Designing a nanobody against a PadR family regulator

The nanobody covers a surface made of two helical stretches, neighbouring strands and loops, and the amino-terminal tail of its target, a PadR family transcriptional regulator from an Acidobacteriota bacterium. All structures and binding effects here come from computation, not measurement.

Target sequence: MARSLLTDFELMILLATLRVGEGAYGVAIAREIERTGGRRVVLGAVYTALDRLERNGLVTSTVGEPTAERGGRAKRIFEVTPVGVRAVRSTQNALVSLWTGLPELKGAPS

Starting nanobody: QVQLQESGGGLVQAGGSLRLSCAASGSIASDSPMGWYRQAPGKQREFVAISYEGKPYEAGSVKGRFTISRDNAKNTVYLQMNSLEPEDTAVYYCNVHEDITEYWGQGTQVTVSA

Predicted structure:
């Protein structure tokens, strides 16, 4: 059965998680999305999407070491799984296929 | 076409162990992610573990208790489940991601009694 394409928010979360790399926790992922998109991201929405992505096998999480910044509580560290990477590529390929060859999107070529 | 056959499910008391096996028939790439999902009554199906290129990816809820392993020569993935809890009761489905296609097994019942 073919997998559905990612929503735009799911795609952004997976890409941001890959860009943050080692030690990716929810605040870092949210900051990365905000850095590139120029708009605020609700942290609760990020965690809700990450939970759904983990349930579907696109990310995994582990409990990292506690830090004083979090009141001594351990933080969840996220990693994109190979299934998640494949979902990103599949969504990217679909979008690029639709994007390519549109003169309106490449400036004024004609 | 890939067919998946799960085995190893059953009834076990809390704290016990089970080992699930899933053999794939047909041709699959050795680098295709293979793993396990589960679905408890009244709940959505959820990820348990995936093996890819010798690296395990395990859901946080089972990490440290469940271990996935894979024998590429036999196209078989295993799930060793230790310290089982009643909340682990579910139908466990084998899954493989071959290119853009997902293949699923029929499922094997795991029941963990208190």
């Amino acid at each position: 059965m073919a997998r559905s394409l990612l929503t735009d928010f799911e795609l952004m979360i997976l890409l941001a998680t890959l860009r943050v790399g080692e030690g990716a926790y929810g605040v870092a992922i949210a900051r990365e999305i905000e850095r590139t998109g120029g708009r605020r991201v609700v942290l609760g929405a990020v965690y809700t999407a990450l939970d759904r992505l983990e349930r579907n096998g696109l990310v995994t999480s582990t409990v990292g070491e506690p830090t004083a910044e979090r009141g001594g509580r351990a933080k969840r560290i996220f990693e994109v799984t190979p299934v998640g990477v494949r979902a990103v590529r599949s969504t990217q390929n679909a979008l690029v296929s639709l994007w390519t060859g549109l003169p309106e999107l490449k400036g004024a070529p004609s | 076409q890939v067919q998946l056959q799960e085995s190893g499910g059953g009834l076990v008391q809390a704290g016990g162990s089970l080992r699930l096996s899933c053999a794939a028939s047909g041709s699959i790439a050795s680098d295709s992610p293979m793993g396990w999902y589960r679905q408890a009554p009244g709940k959505q199906r959820e990820f348990v573990a995936i093996s890819y290129e010798g690296k395990p990816y395990e859901a946080g809820s089972v990490k440290g208790r469940f271990t996935i392993s894979r024998d590429n020569a036999k196209n078989t993935v295993y799930l060793q489940m230790n310290s089982l809890e009643p909340e682990d009761t579910a139908v466990y489905y084998c899954n493989v991601h071959e290119d853009i296609t997902e293949y699923w097994g029929q499922g094997t019942q795991v029941t963990v009694s208190a």

Numbering is sequential along each chain, and residues are the nanobody's unless marked as the target's. Each candidate is made from, and compared with, the best design so far, called the reference.

Is predicted binding gained or reduced with glutamine in place of His97 and aspartate in place of Ile100? Gained, and this becomes the reference. In CDR3, Gln97 keeps histidine's contact with target Val83 and adds a hydrogen bond to target Arg3. Ile100 only grazed target Ala2, whereas Asp100 pairs backbones with target Arg3 and hydrogen-bonds to target Ser90. Polar groups seem to suit this edge, though neither change can be credited alone.

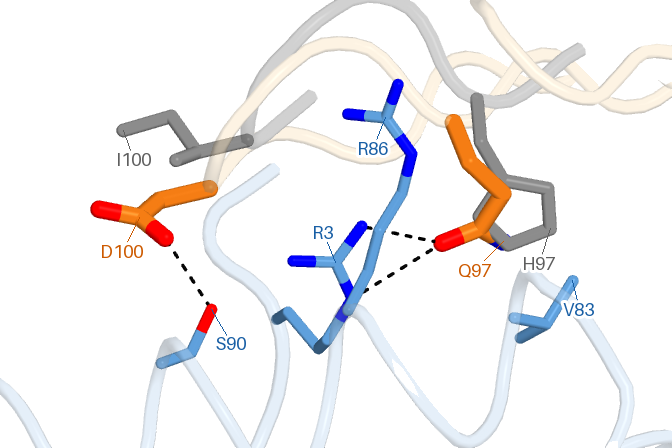
Glutamine at 97 and aspartate at 100 near target Arg3, Val83 and Ser90, with old side chains gray, new ones orange and target residues blue. The close-ups each come from a single predicted structure, whose polar contacts are dashed; the description keeps to bonds found in a majority of the models.

Which direction does predicted affinity move with lysine in place of Tyr52, glutamate in place of Gln97 and threonine in place of Asp99? Sharply downward, so the reference stays. Tyr52 in CDR2 rested on target Pro82, while Gln97 and Asp99 hydrogen-bonded to target Arg3. The candidate cannot be placed reliably, so blaming the lost ring is only an inference.

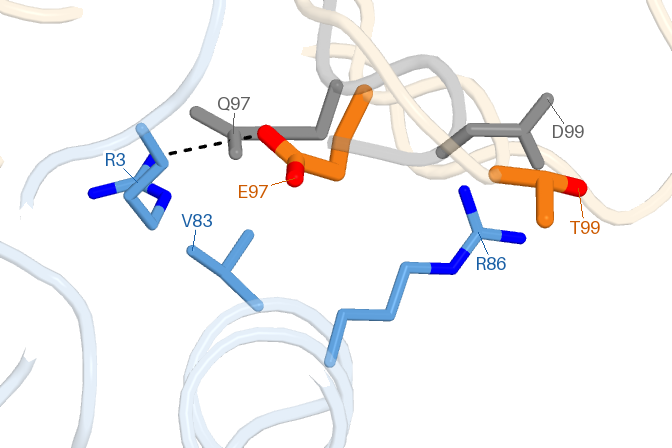
Glutamate at 97 and threonine at 99, with target Arg3, Val83 and Arg86.

Is asparagine in place of both Tyr52 and Lys55, with valine in place of Glu102, an upgrade? No, a large predicted downgrade, and it is dropped. The old residues supplied packing on target Pro82, a salt bridge to target Glu79 and contacts with the tail. No trustworthy complex emerges to show which mattered most.

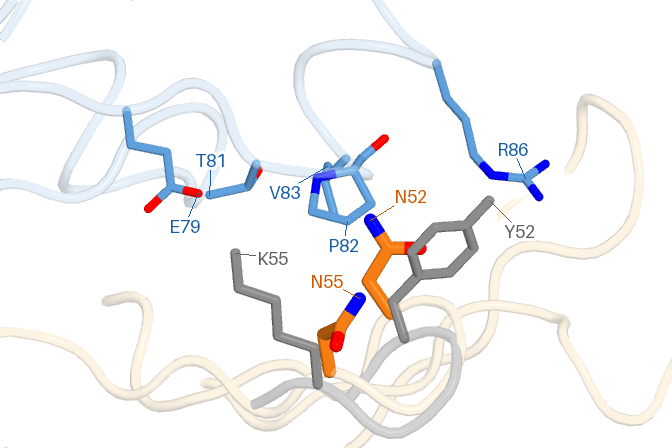
Asparagines at 52 and 55, overlaid on the reference pose, with target Glu79 and Pro82.

Could you say whether isoleucine in place of Pro33, with asparagine in place of Glu102, is favourable for binding? Yes, it is predicted to be, and both are kept. In CDR1, Ile33 retains proline's contacts with target Pro82 and Arg86 and also reaches target Val83. Asn102 gives up a backbone bond to target Met1 and packing on target Arg3. Fuller coverage of the nonpolar patch may outweigh those losses.

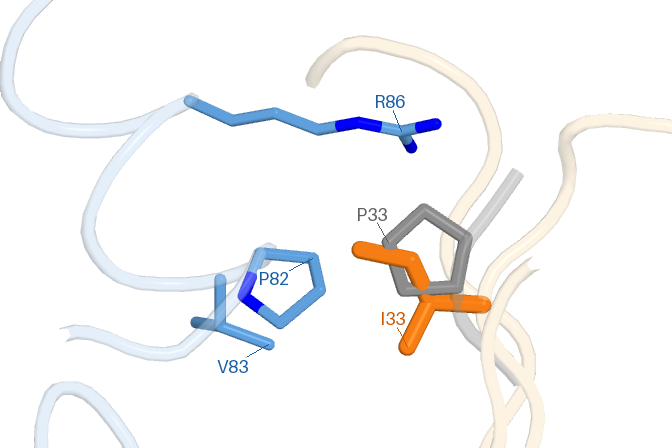
Isoleucine at 33, with target Pro82, Val83 and Arg86.

Hypothetically, would tyrosine in place of Ile33 and serine in place of Tyr52 make binding worse or better? Far worse in the prediction, and neither is kept. Both old side chains lay against target Pro82. Tyrosine may crowd that patch while serine leaves it exposed, but the modelled arrangement is too uncertain to tell.

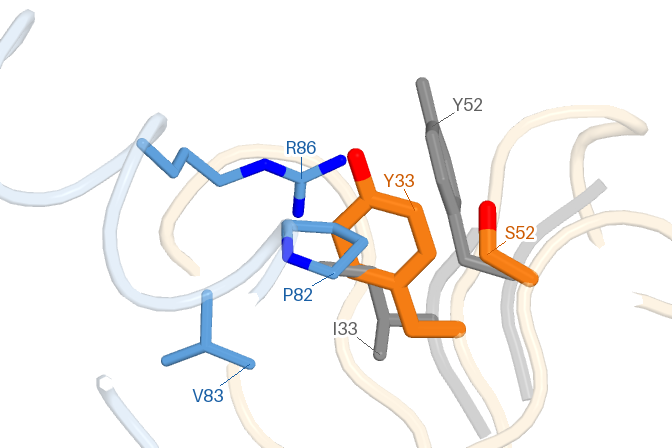
Tyrosine at 33 and serine at 52, with target Pro82, Val83 and Arg86.

Does glutamate in place of Ile50, with aspartate in place of Glu58, hurt binding? Yes, predicted binding suffers badly, and the reference stands. In CDR2, Ile50 skimmed target Thr81, Pro82 and Val83, and Glu58 made a backbone hydrogen bond to target Thr60. A charge beside that largely nonpolar patch could be costly, although no dependable structure confirms it.

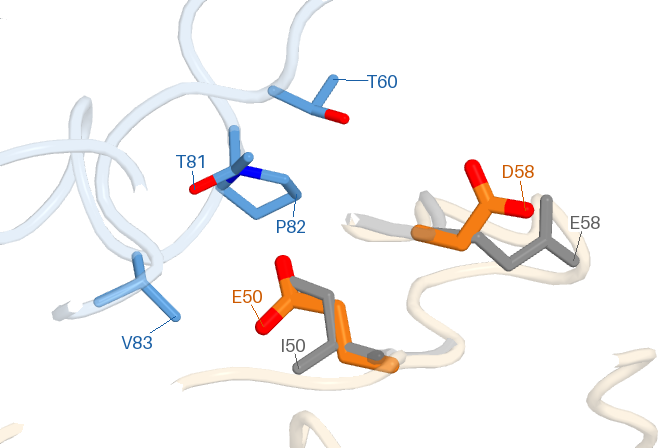
Glutamate at 50 and aspartate at 58, overlaid on the reference pose, with target Thr60, Pro82 and Val83.

Is predicted binding gained or reduced with arginine in place of Ser32 and glutamate in place of Asp100? Neither; it is about unchanged, as is usual when contacts are preserved, and the reference stays. Ser32 only brushed target Arg86, and Arg32 finds no lasting partner. The longer acid at 100 keeps the hydrogen bond to target Ser90.

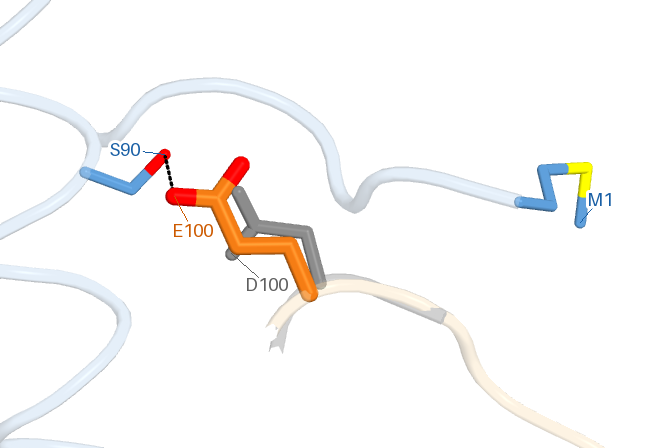
Glutamate at 100, with target Met1 and Ser90.

Which direction does computed affinity move with tryptophan in place of Glu58, asparagine in place of Glu98 and tyrosine in place of Asp99? It stays roughly put, and none is kept. Position 58 loses its backbone bond to target Thr60, position 99 gains one to target Arg86, and 98 remains marginal. Gains and losses may cancel.

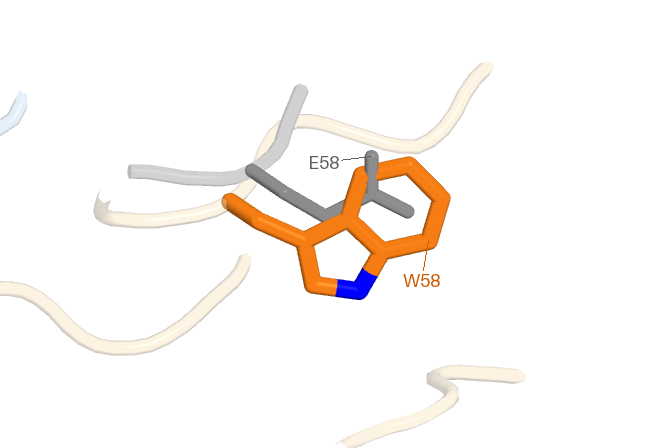
Tryptophan at 58, with no target residue close enough to draw.

Is tryptophan in place of Tyr57 an upgrade? No, more of a predicted sidegrade, so tyrosine stays. Either CDR2 ring lies on target Thr81 and Pro82, with tryptophan trading target Glu79 for Thr60. The larger ring apparently offers no net benefit.

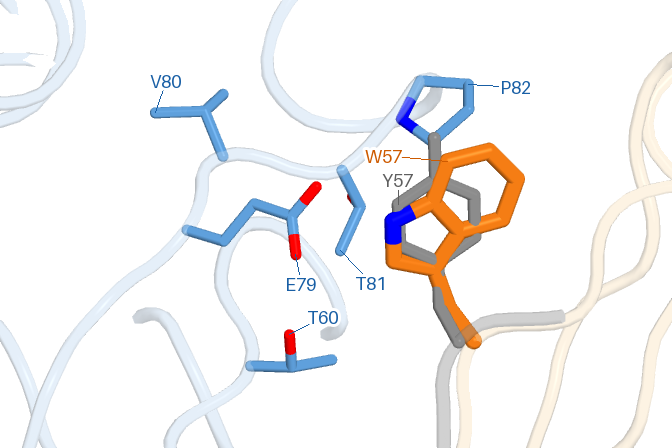
Tryptophan at 57, with target Thr60, Glu79, Thr81 and Pro82.

Is aspartate in place of Ser30 a favourable change? It is predicted to be neutral and is not kept. Neither residue holds a contact with the target from this CDR1 position, so the new charge presumably has nothing to work on.

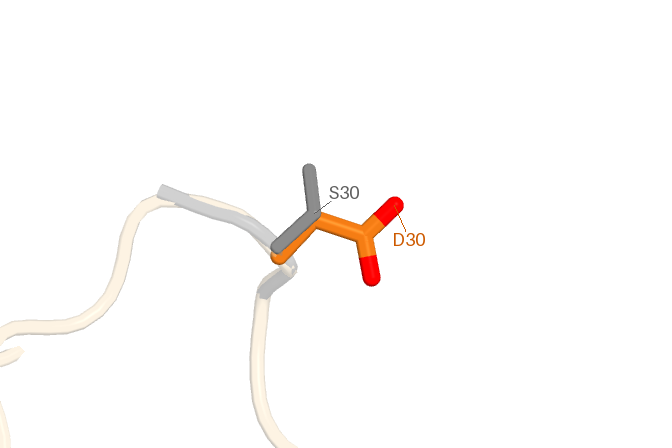
Aspartate at 30, with no target residue within drawing range.

Would threonine in place of Ala29, tyrosine in place of Glu58 and glycine in place of Asp99 make binding worse or better? Better, as modelled, and all three enter the reference. Their own contacts do not explain it: position 29 stays off the target, 58 loses its backbone bond to target Thr60, and 99 still only grazes target Arg86. The benefit may be indirect, since Asp31 gains a salt bridge to target Arg86 and framework Tyr37 regains a hydrogen bond to target Asn56, though other contacts lapse.

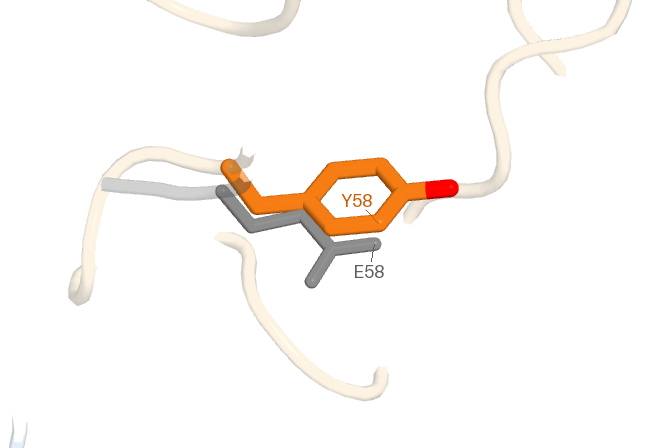
Tyrosine at 58, with no target residue near enough to show.

Does serine in place of Tyr58, with glutamine in place of Asp100, hurt binding? No, predicted binding is essentially unchanged, and the reference holds. Position 58 hardly meets target Thr60 either way. Gln100 loses the hydrogen bond to target Ser90, perhaps offset by a new backbone bond from Gly99 to target Arg86.

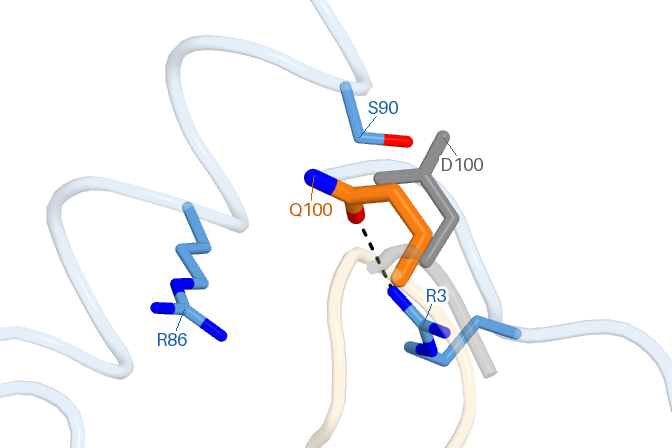
Glutamine at 100, with target Arg3, Arg86 and Ser90.

Is modelled binding gained or reduced with asparagine in place of Asp31 and phenylalanine in place of Tyr52? Neither, so the reference remains. Asn31 keeps the backbone bond to target Arg86 without the salt bridge, and Phe52 still covers target Pro82. Both the charge and the hydroxyl appear dispensable.

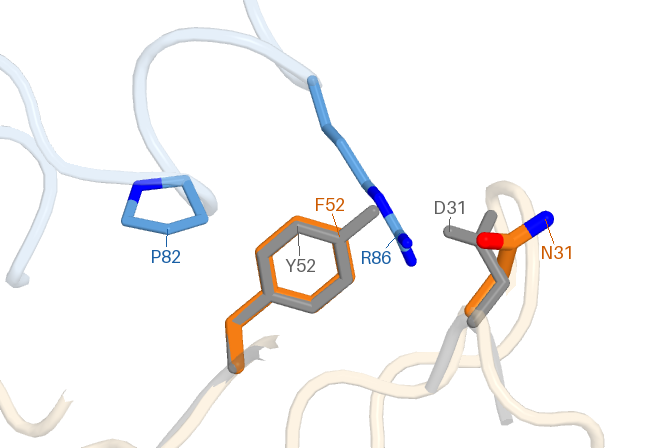
Phenylalanine at 52 and asparagine at 31, with target Pro82 and Arg86.

Which direction does expected affinity move with threonine in place of Ile33 and tryptophan in place of both Tyr52 and Gln97? Steeply downward, and the candidate is discarded. Thr33 scarcely reaches target Pro82, Val83 and Arg86, which isoleucine covered. Trp52 still meets target Pro82, while Trp97 lies against target Arg3 and Arg86 but loses a backbone bond to the latter. Thinner packing at 33 and excess bulk are both plausible causes.

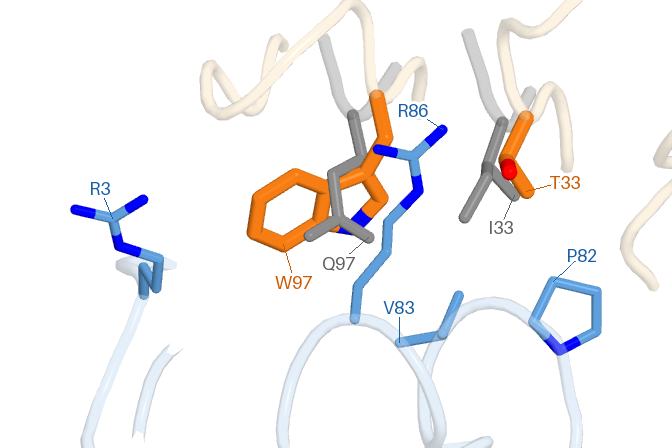
Threonine at 33 and tryptophan at 97, with target Arg3, Pro82, Val83 and Arg86.

Is serine in place of Asn102 an upgrade? No, the prediction is a sidegrade, and asparagine stays. The backbone bond to target Met1 gives way to faint contact with target Met1 and Ala2, suggesting that this bond alone contributes little.

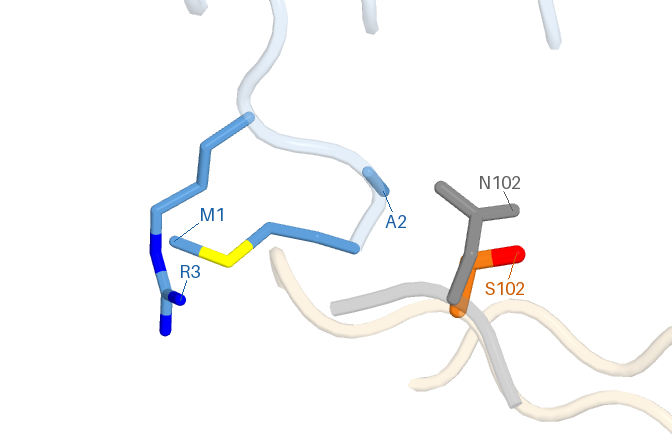
Serine at 102, with target Met1, Ala2 and Arg3.

Could you say whether alanine in place of Ser32, leucine in place of Tyr52 and aspartate in place of Asn102 are favourable together? No, they are predicted to be unfavourable and are dropped. Position 32 remains peripheral, Leu52 still touches target Pro82, and Asp102 adds packing and a salt bridge with target Arg3, while Asp31 loses its bridge to target Arg86. These contacts leave the decline unexplained, though leucine may fit proline less well than a flat ring does.

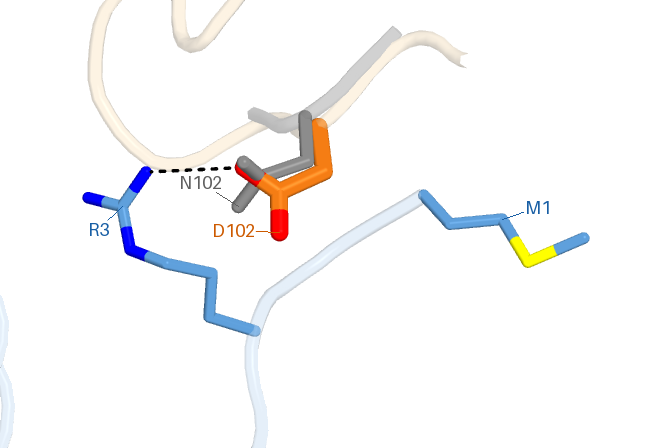
Aspartate at 102, with target Met1 and Arg3.

Hypothetically, would isoleucine in place of Asn102 make binding worse or better? Better, by prediction, and it is kept. Ile102 preserves the backbone bond to target Met1 and adds packing against target Arg3, plausibly along the arginine's nonpolar stem. Gln97 also regains its contacts with target Arg3 and Val83, so part of the benefit may come from settling CDR3.

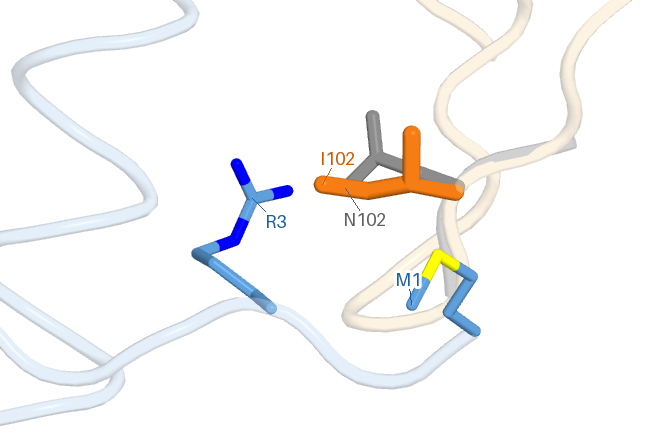
Isoleucine at 102, with target Met1 and Arg3.

This candidate is the best overall, with a confidently modelled interface and far better predicted binding than the start. It carries Thr29, Ile33, Tyr58, Gln97, Gly99, Asp100 and Ile102.

Final nanobody: QVQLQESGGGLVQAGGSLRLSCAASGSITSDSIMGWYRQAPGKQREFVAISYEGKPYYAGSVKGRFTISRDNAKNTVYLQMNSLEPEDTAVYYCNVQEGDTIYWGQGTQVTVSA

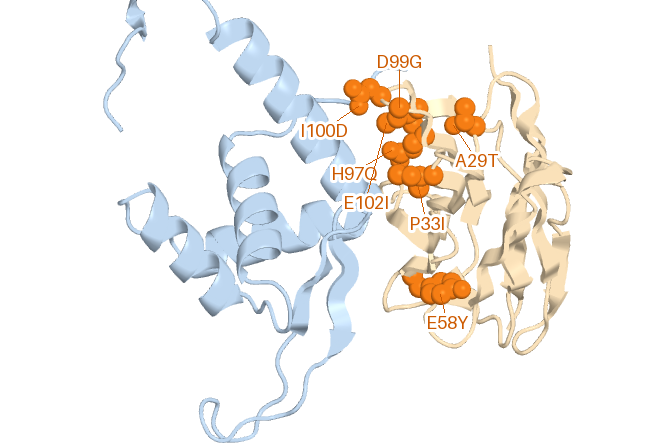
The final complex, with the target pale blue, the nanobody pale orange and side chains that differ from the start as orange spheres.

The predictions favor nonpolar cover for target Pro82 and Val83: isoleucine at 33, tyrosine or phenylalanine at 52, and an aromatic ring at 57. Along the target's tail they favor polar residues at 97 and 100 and isoleucine at 102, the only gain traced to a single change. Around these, Asp31 meets target Arg86, Lys55 pairs with target Glu79, and framework Tyr37, Gln44 and Phe47, which were never varied, hold the region of target Arg55 and Asn56.

Positions 30 and 58 appear tolerant. The predictions discourage small or charged polar residues at 52, threonine or tyrosine at 33, and a charge at 50, although each warning comes from candidates carrying several changes.